A tyrosine on a loop of the acyl carrier protein from the Bacillus cereus group lay against a cluster of light-chain side chains in the starting antibody Fv. The heavy chain reached across the same loop to a neighbouring helix.

Target sequence: MKHMDVKVIVYSLLKETFSIDPNYVFEEDRLKDLGIDSLEIIELIIELEKIIGRPIDDKELVFLNTVGDIIKFIATECVKS

Starting design: VH: DVQLQESGPSLVKPSQTLSLTCSVTGDSLLVYSWSWIRKFPGNRLEYMGYVDHDGDTYYNPSLKSRISITRDTSKNQYYLDLNSVTTEDTATYYCANGGGRYWGQGTLVTVSA VL: DIVLTQSPATLSVTPGNSVSLSCRASQSISSYLHWYQQKSHESPRLLIKYASNLISGIPSRFRGRGRGTRFRLSINSVETEDFGMYFCQQSKQDPPTFGGGTKLEIK

Here is the predicted structure of the unmutated complex.
Amino acid sequence: MKHMDVKVIVYSLLKETFSIDPNYVFEEDRLKDLGIDSLEIIELIIELEKIIGRPIDDKELVFLNTVGDIIKFIATECVKS
Amino acid sequence: DVQLQESGPSLVKPSQTLSLTCSVTGDSLLVYSWSWIRKFPGNRLEYMGYVDHDGDTYYNPSLKSRISITRDTSKNQYYLDLNSVTTEDTATYYCANGGGRYWGQGTLVTVSA
Amino acid sequence: DIVLTQSPATLSVTPGNSVSLSCRASQSISSYLHWYQQKSHESPRLLIKYASNLISGIPSRFRGRGRGTRFRLSINSVETEDFGMYFCQQSKQDPPTFGGGTKLEIK
């Protein structure tokens, strides 16, 4: 998938599931600074796993620190399928 | 790299409609709300309205029924129409995403007979 | 509409000194307060979102604080590139509104 198509999906997820105002979410923002707690970050990861169709392992999670990291990761994984 | 660019006339006569275009590159109209903001002489800023990612609009009541904001997602552009302008509408007009991260350069529109 | 009152209207400072700019809301806006800088002939530049969250690329000498109705923007050791207009803006309630601005100028 293109980066922009993934961005639309991710931002819609943040709004609909986590009640985050997408207008103030920027790609450089860290996940822990989105105003959601540790349990909600885990729920976010679970939703991303649904999008890519597989679990995200601990080695991959180390590289998912910003919103932009998530978009890039999903765009890369969706191209593989 | 996100860029916004306003285009349209720099001079409009009273009673006419002011029409501006914002061209967005590097981001999608489906991600953010997209706003029109104007700065009057004397540095007063006014939030005119926005179109959100679903295409729904919000208009500042101060503009009553004079304002219309529309978009074309296939061109990644959105538009301002301000009807029945007066000299009091003379301002620099900006397009911006709703969170204010990205702004156009601004375009001065003068309303004069 | 929520009115944002910025003070002072003009603040004269010698580079190297620190300053604090005030923004007061007519009713509680929680932390939905954002700070912008606008230099001559430039578009506004977002500095801080949600009262205290520094935007990436903005120097760490900028700091926002506040909640409810009282907010401040601090600049430690003002540099020559910091001179210009500063605006607060609320996003708690439509229409979003801006403060009248503070002009930061060289003393």

Nothing was measured: the structures were computed, and each change was judged by how favorable its modelled interface looked. Numbering runs sequentially along each chain.

The tyrosine, target Y24, shared its loop with P22, N23, V25 and F26, followed by the acidic E28, D29 and D33. The helix presented M4, K7, V8, Y11 and K15. Each variant was built on the best design so far, called the reference, and compared with it.

## Variant 1

With heavy-chain Y to L at position 32 and G to S at position 99, predicted affinity fell sharply. Leucine still packed against target Y11, P22 and N23 but, lacking a hydroxyl, lost the hydrogen bonds to Y11 and the V25 backbone. S99 pressed on target Y24 and F26, which glycine had only grazed, and several contacts with the helix disappeared.

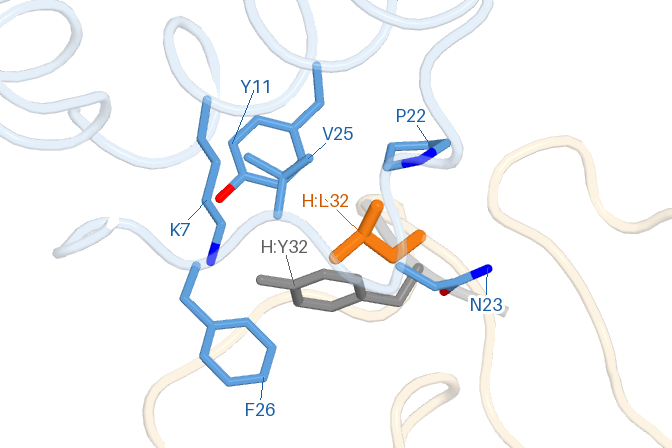
Heavy-chain Y to L at position 32 near target Y11, P22, N23 and V25, with the old side chain gray, the new one orange and target residues blue. The close-ups each come from a single predicted structure, whose polar contacts are dashed; only those that persist from model to model count as bonds in the text.

## Variant 2

Heavy-chain S to D at position 33 and G to L at position 98 gave a predicted improvement on the reference. D33 kept both hydrogen bonds to target N23 and added packing, while L98 rested against N23 where glycine had offered little surface. Closer enclosure of that asparagine may have helped. This variant became the reference.

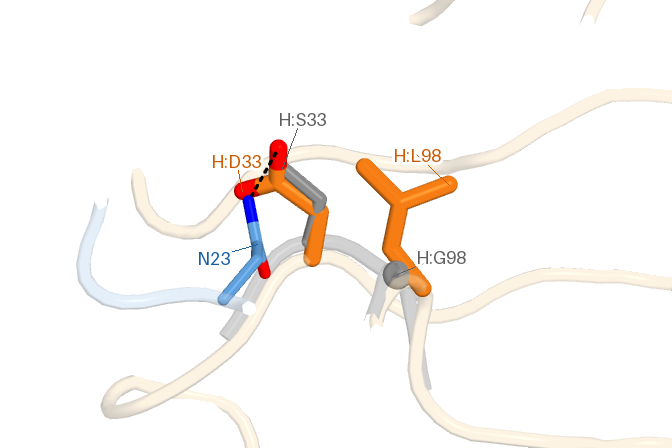
Heavy-chain S to D at position 33 and G to L at position 98, beside target N23.

## Variant 3

With light-chain K to F at position 49 and S to K at position 56 in place, modelled binding was much weaker. The framework residue K49 had formed a salt bridge with target D29 and a hydrogen bond to the Y24 backbone. Phenylalanine packed on Y24 and F26 but could replace neither polar link. K56 lay against target E28, as serine had, without forming a salt bridge.

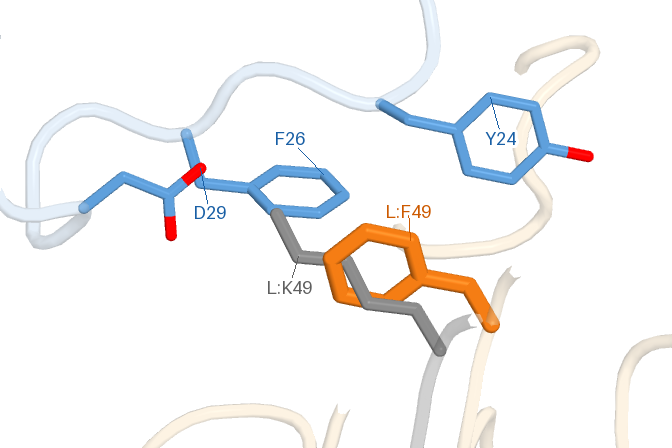
Light-chain K to F at position 49, with target Y24, F26 and D29.

## Variant 4

On swapping heavy-chain L to N at position 30 and L to D at position 98, expected affinity dropped steeply. N30 nearly lost touch with target V8, a hydrophobic partner for leucine. D98 still met target N23, but may have been costly to bury without a countercharge.

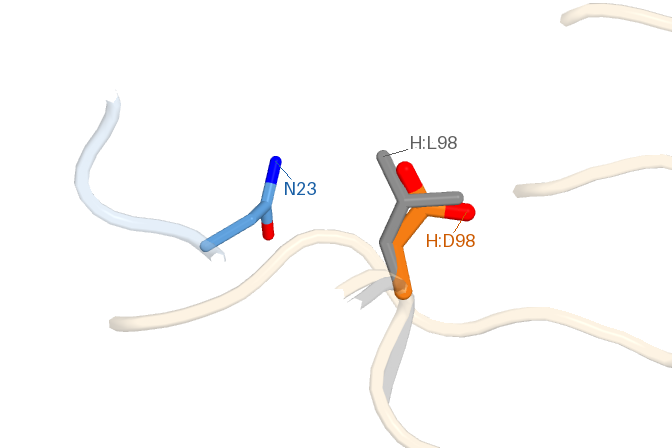
Heavy-chain L to D at position 98, beside target N23.

## Variant 5

Heavy-chain N to Q at position 97 and light-chain H to V at position 34 brought no real predicted change. The longer Q97 reached the target N23 backbone with a hydrogen bond, while V34 gave up histidine's hydrogen bond and most of its packing with Y24. Gain and loss may have cancelled, and the reference stayed.

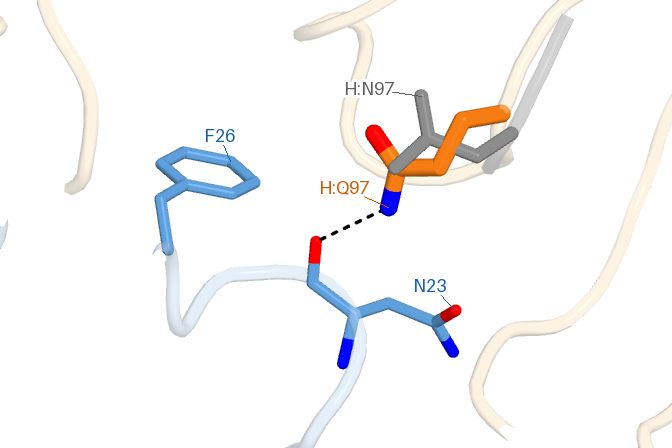
Heavy-chain N to Q at position 97, with target N23 and F26.

## Variant 6

With heavy-chain N to F at position 97 and R to H at position 101 in place, computed binding was far weaker. F97 found no lasting target contact. H101 stayed against target F26, but arginine's salt bridge with E28 became a hydrogen bond, probably a poorer match for that acid.

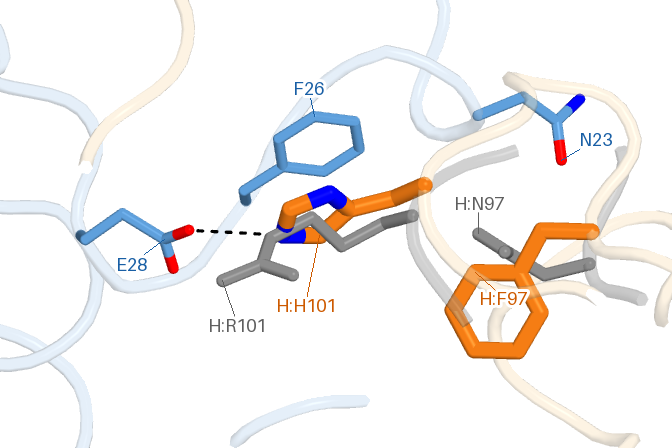
Heavy-chain N to F at position 97 and R to H at position 101, with target N23, F26 and E28.

## Variant 7

After heavy-chain D to S at position 33 and H to Q at position 53, predicted affinity rose. The restored serine held only the backbone hydrogen bond to target N23. Q53 abandoned histidine's contacts with target K15 and just brushed P22 and N23. These thinner contacts did not explain the gain. The variant became the reference, with heavy-chain L98 retained.

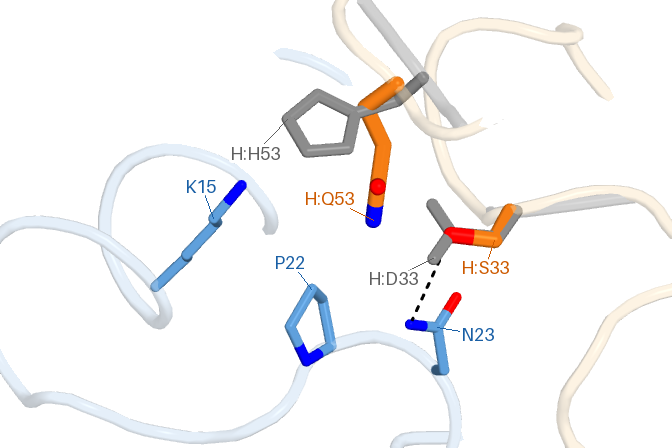
Heavy-chain D to S at position 33 and H to Q at position 53, with target K15, P22 and N23.

## Variant 8

Heavy-chain G to H at position 99 and light-chain H to W at position 34 marked a large predicted regression. H99 packed against target N23 and Y24, and W34 took over histidine's contact with Y24, while light-chain S91 lost its own. Two bulkier side chains may have crowded the tyrosine.

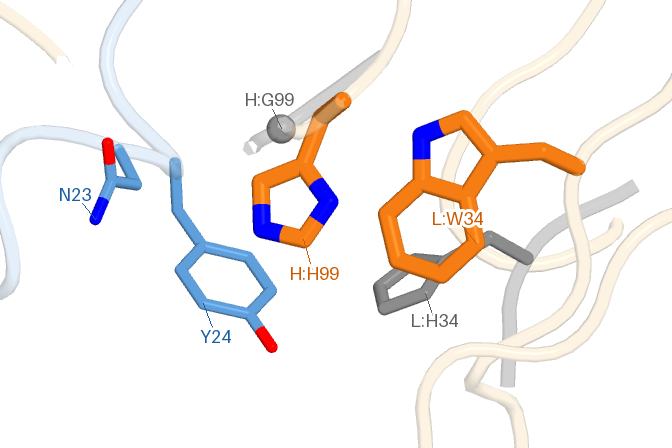
Heavy-chain G to H at position 99 and light-chain H to W at position 34, with target N23 and Y24.

## Variant 9

With heavy-chain G to H at position 99 and light-chain N to K at position 53 in place, modelled binding was much weaker. H99 again pressed on target N23 and Y24, whereas K53 only skimmed target D33. Suspicion fell on the lost glycine, which may have let the CDR-H3 loop lie close to the target.

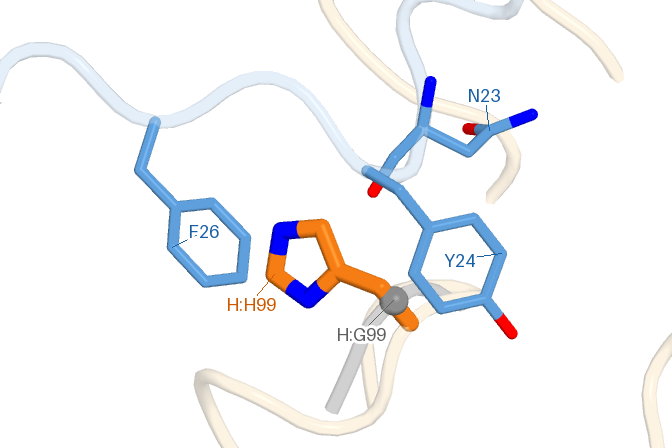
Heavy-chain G to H at position 99, with target N23, Y24 and F26.

## Variant 10

Given heavy-chain D to S at position 27 and S to G at position 33, expected affinity decreased. G33 preserved the backbone hydrogen bond to target N23, which needs no side chain. S27 lost aspartate's salt bridge with target K7, a plausible cost that a new hydrogen bond from heavy-chain Q53 to N23 did not offset.

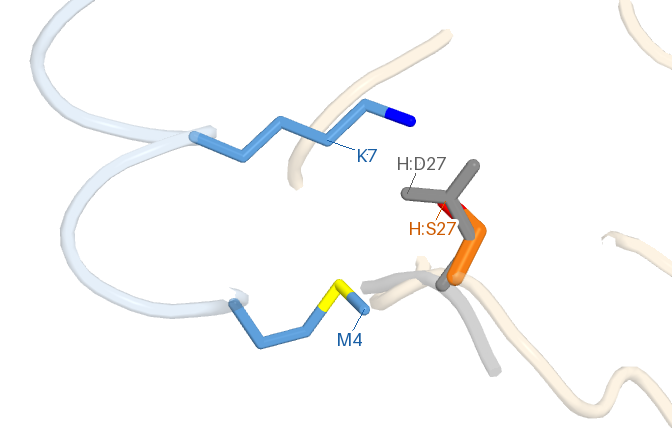
Heavy-chain D to S at position 27, with target M4 and K7.

## Variant 11

Light-chain I to H at position 55 and S to W at position 56 were a predicted step down from the reference. The partners were unchanged, target F26 and E28 respectively, so the contacts offered no clear cause. Polar histidine may have suited the phenyl ring less well than isoleucine.

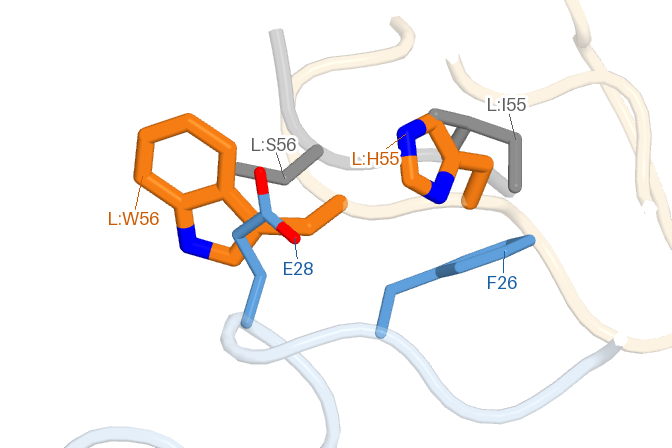
Light-chain I to H at position 55 and S to W at position 56, with target F26 and E28.

## Variant 12

With heavy-chain N to S at position 97 and G to Y at position 99 in place, computed binding was far weaker. S97 lost asparagine's faint contacts, and Y99 packed on target N23 and Y24. A salt bridge appeared between heavy-chain D54 and target K15, but filling the glycine's space may have outweighed it.

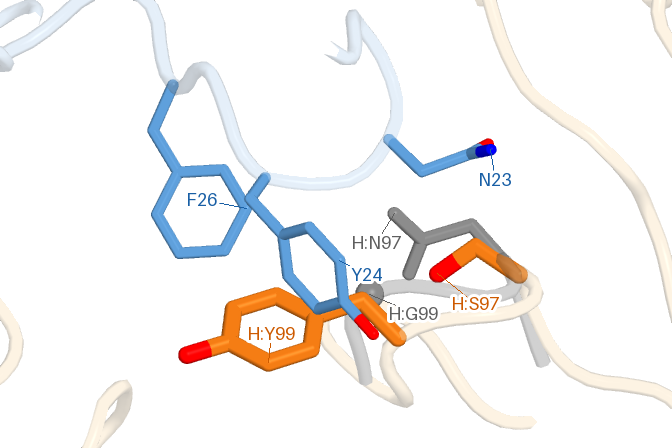
Heavy-chain N to S at position 97 and G to Y at position 99, with target N23, Y24 and F26.

## Variant 13

On swapping heavy-chain Y to Q at position 102, light-chain Y to M at position 50 and light-chain N to K at position 53, predicted affinity increased. Position 102 remained clear of the target, and flexible M50 kept the packing on target Y24. K53 reached the target D33 backbone with a hydrogen bond that asparagine had not made. Heavy-chain L98 gained contact with Y24, Y32 packed on K7, and D54 paired with K15. No swap could be credited alone, and all three entered the reference.

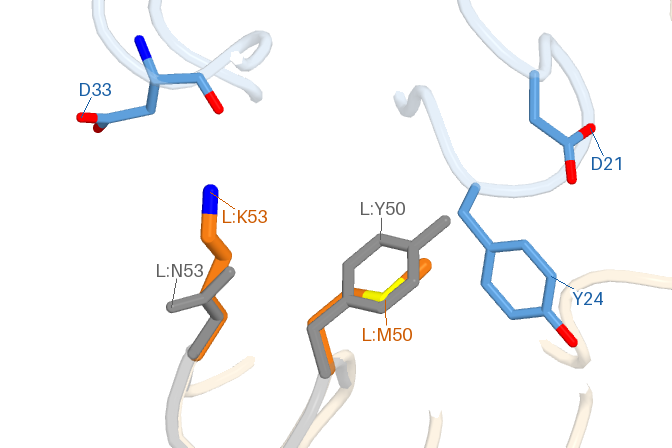
Light-chain Y to M at position 50 and N to K at position 53, with target Y24 and D33.

## Variant 14

Heavy-chain G to H at position 99 and light-chain P to H at position 96 gave a predicted regression. H99 packed on target N23, Y24 and F26, while H96 made only glancing contact with Y24. Heavy-chain L98 and light-chain M50 both lost Y24, suggesting that the added bulk displaced existing packing.

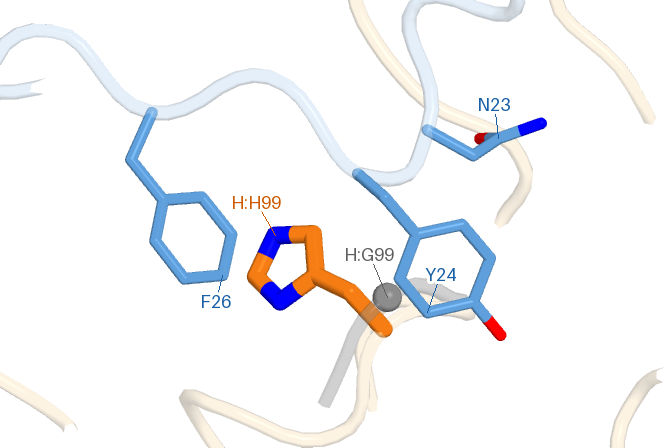
Heavy-chain G to H at position 99, with target N23, Y24 and F26.

## Variant 15

With heavy-chain V to Y at position 31 and Y to G at position 32 in place, modelled binding was much weaker. Y31 hydrogen-bonded to target K7 but lost valine's contact with V8. G32 gave up both hydrogen bonds and nearly all the packing by which tyrosine had spanned helix and loop. A tyrosine one position earlier appeared to be no substitute.

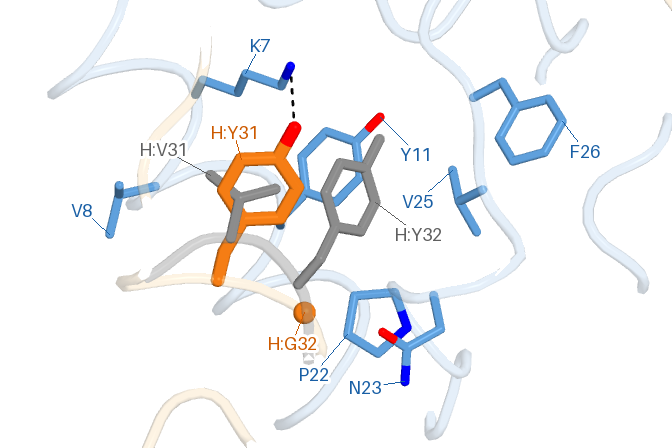
Heavy-chain V to Y at position 31 and Y to G at position 32, with target K7, V8, Y11, P22, N23 and V25.

## Variant 16

After heavy-chain S to T at position 33, heavy-chain R to F at position 101 and light-chain Q to L at position 89, expected affinity fell sharply. T33 added a hydrogen bond to target N23, and L89 lost a faint contact with Y24. F101 spread over target Y24, V25 and F26 but forfeited the E28 salt bridge, which probably mattered more than the extra packing.

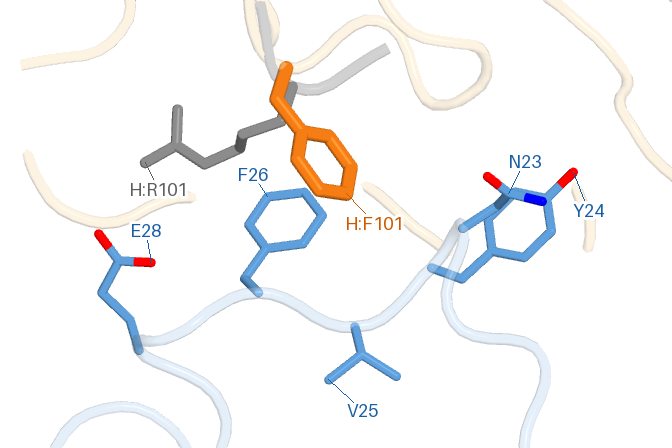
Heavy-chain R to F at position 101, with target Y24, V25, F26 and E28.

## Variant 17

Heavy-chain G to H at position 99 and light-chain H to W at position 34, now on the newer reference, were a predicted setback. H99 met target N23 and Y24, and W34 touched F26 as well as Y24. Heavy-chain Y32 traded its hydrogen bonds to Y11 and the V25 backbone for one to K7, and L98 lost Y24, again consistent with crowding.

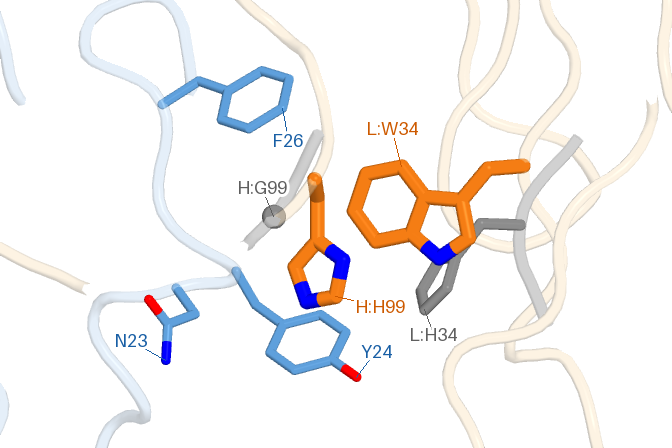
Heavy-chain G to H at position 99 and light-chain H to W at position 34, with target N23, Y24 and F26.

## What the predictions favored

Variant 13 was the best design, with a confidently modelled interface and far better predicted binding than the start. It carried heavy-chain Q53, L98 and Q102 with light-chain M50 and K53.

Final design: VH: DVQLQESGPSLVKPSQTLSLTCSVTGDSLLVYSWSWIRKFPGNRLEYMGYVDQDGDTYYNPSLKSRISITRDTSKNQYYLDLNSVTTEDTATYYCANLGGRQWGQGTLVTVSA VL: DIVLTQSPATLSVTPGNSVSLSCRASQSISSYLHWYQQKSHESPRLLIKMASKLISGIPSRFRGRGRGTRFRLSINSVETEDFGMYFCQQSKQDPPTFGGGTKLEIK

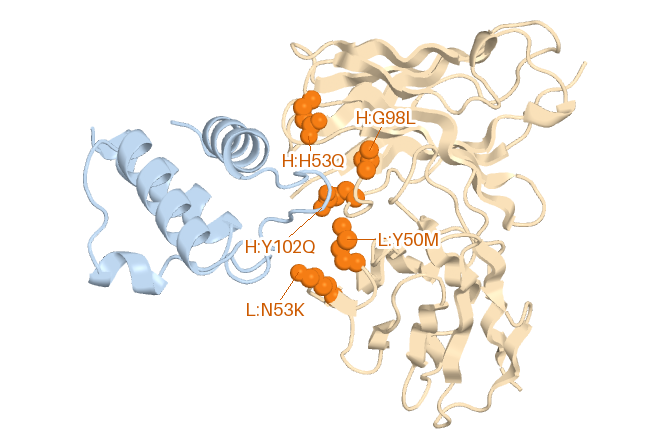
The final complex, with the target pale blue, the binder pale orange and side chains that differ from the start as orange spheres.

Because swaps came in groups, each preference remained an inference. The predictions favored a tyrosine at heavy-chain 32, whose ring and hydroxyl joined target Y11 to the loop, with hydrophobic L30 and V31 against the helix. Target N23 suited a backbone hydrogen bond from heavy-chain 33 and a leucine at 98. Target Y24 was enclosed by that leucine and light-chain H34, M50 and S91, while F26 rested against aliphatic light-chain L46 and I55.

Around this core, the predictions favored complementary charges: heavy-chain D27 and D54 for target K7 and K15, heavy-chain R101 for E28, and light-chain K49 for D29, with light-chain K53 reaching the D33 backbone. They disfavored trading salt bridges for aromatic packing, removing heavy-chain Y32, and crowding Y24. Every variant that replaced heavy-chain G99 had weaker predicted binding, even with serine, so that position appeared best left without a side chain.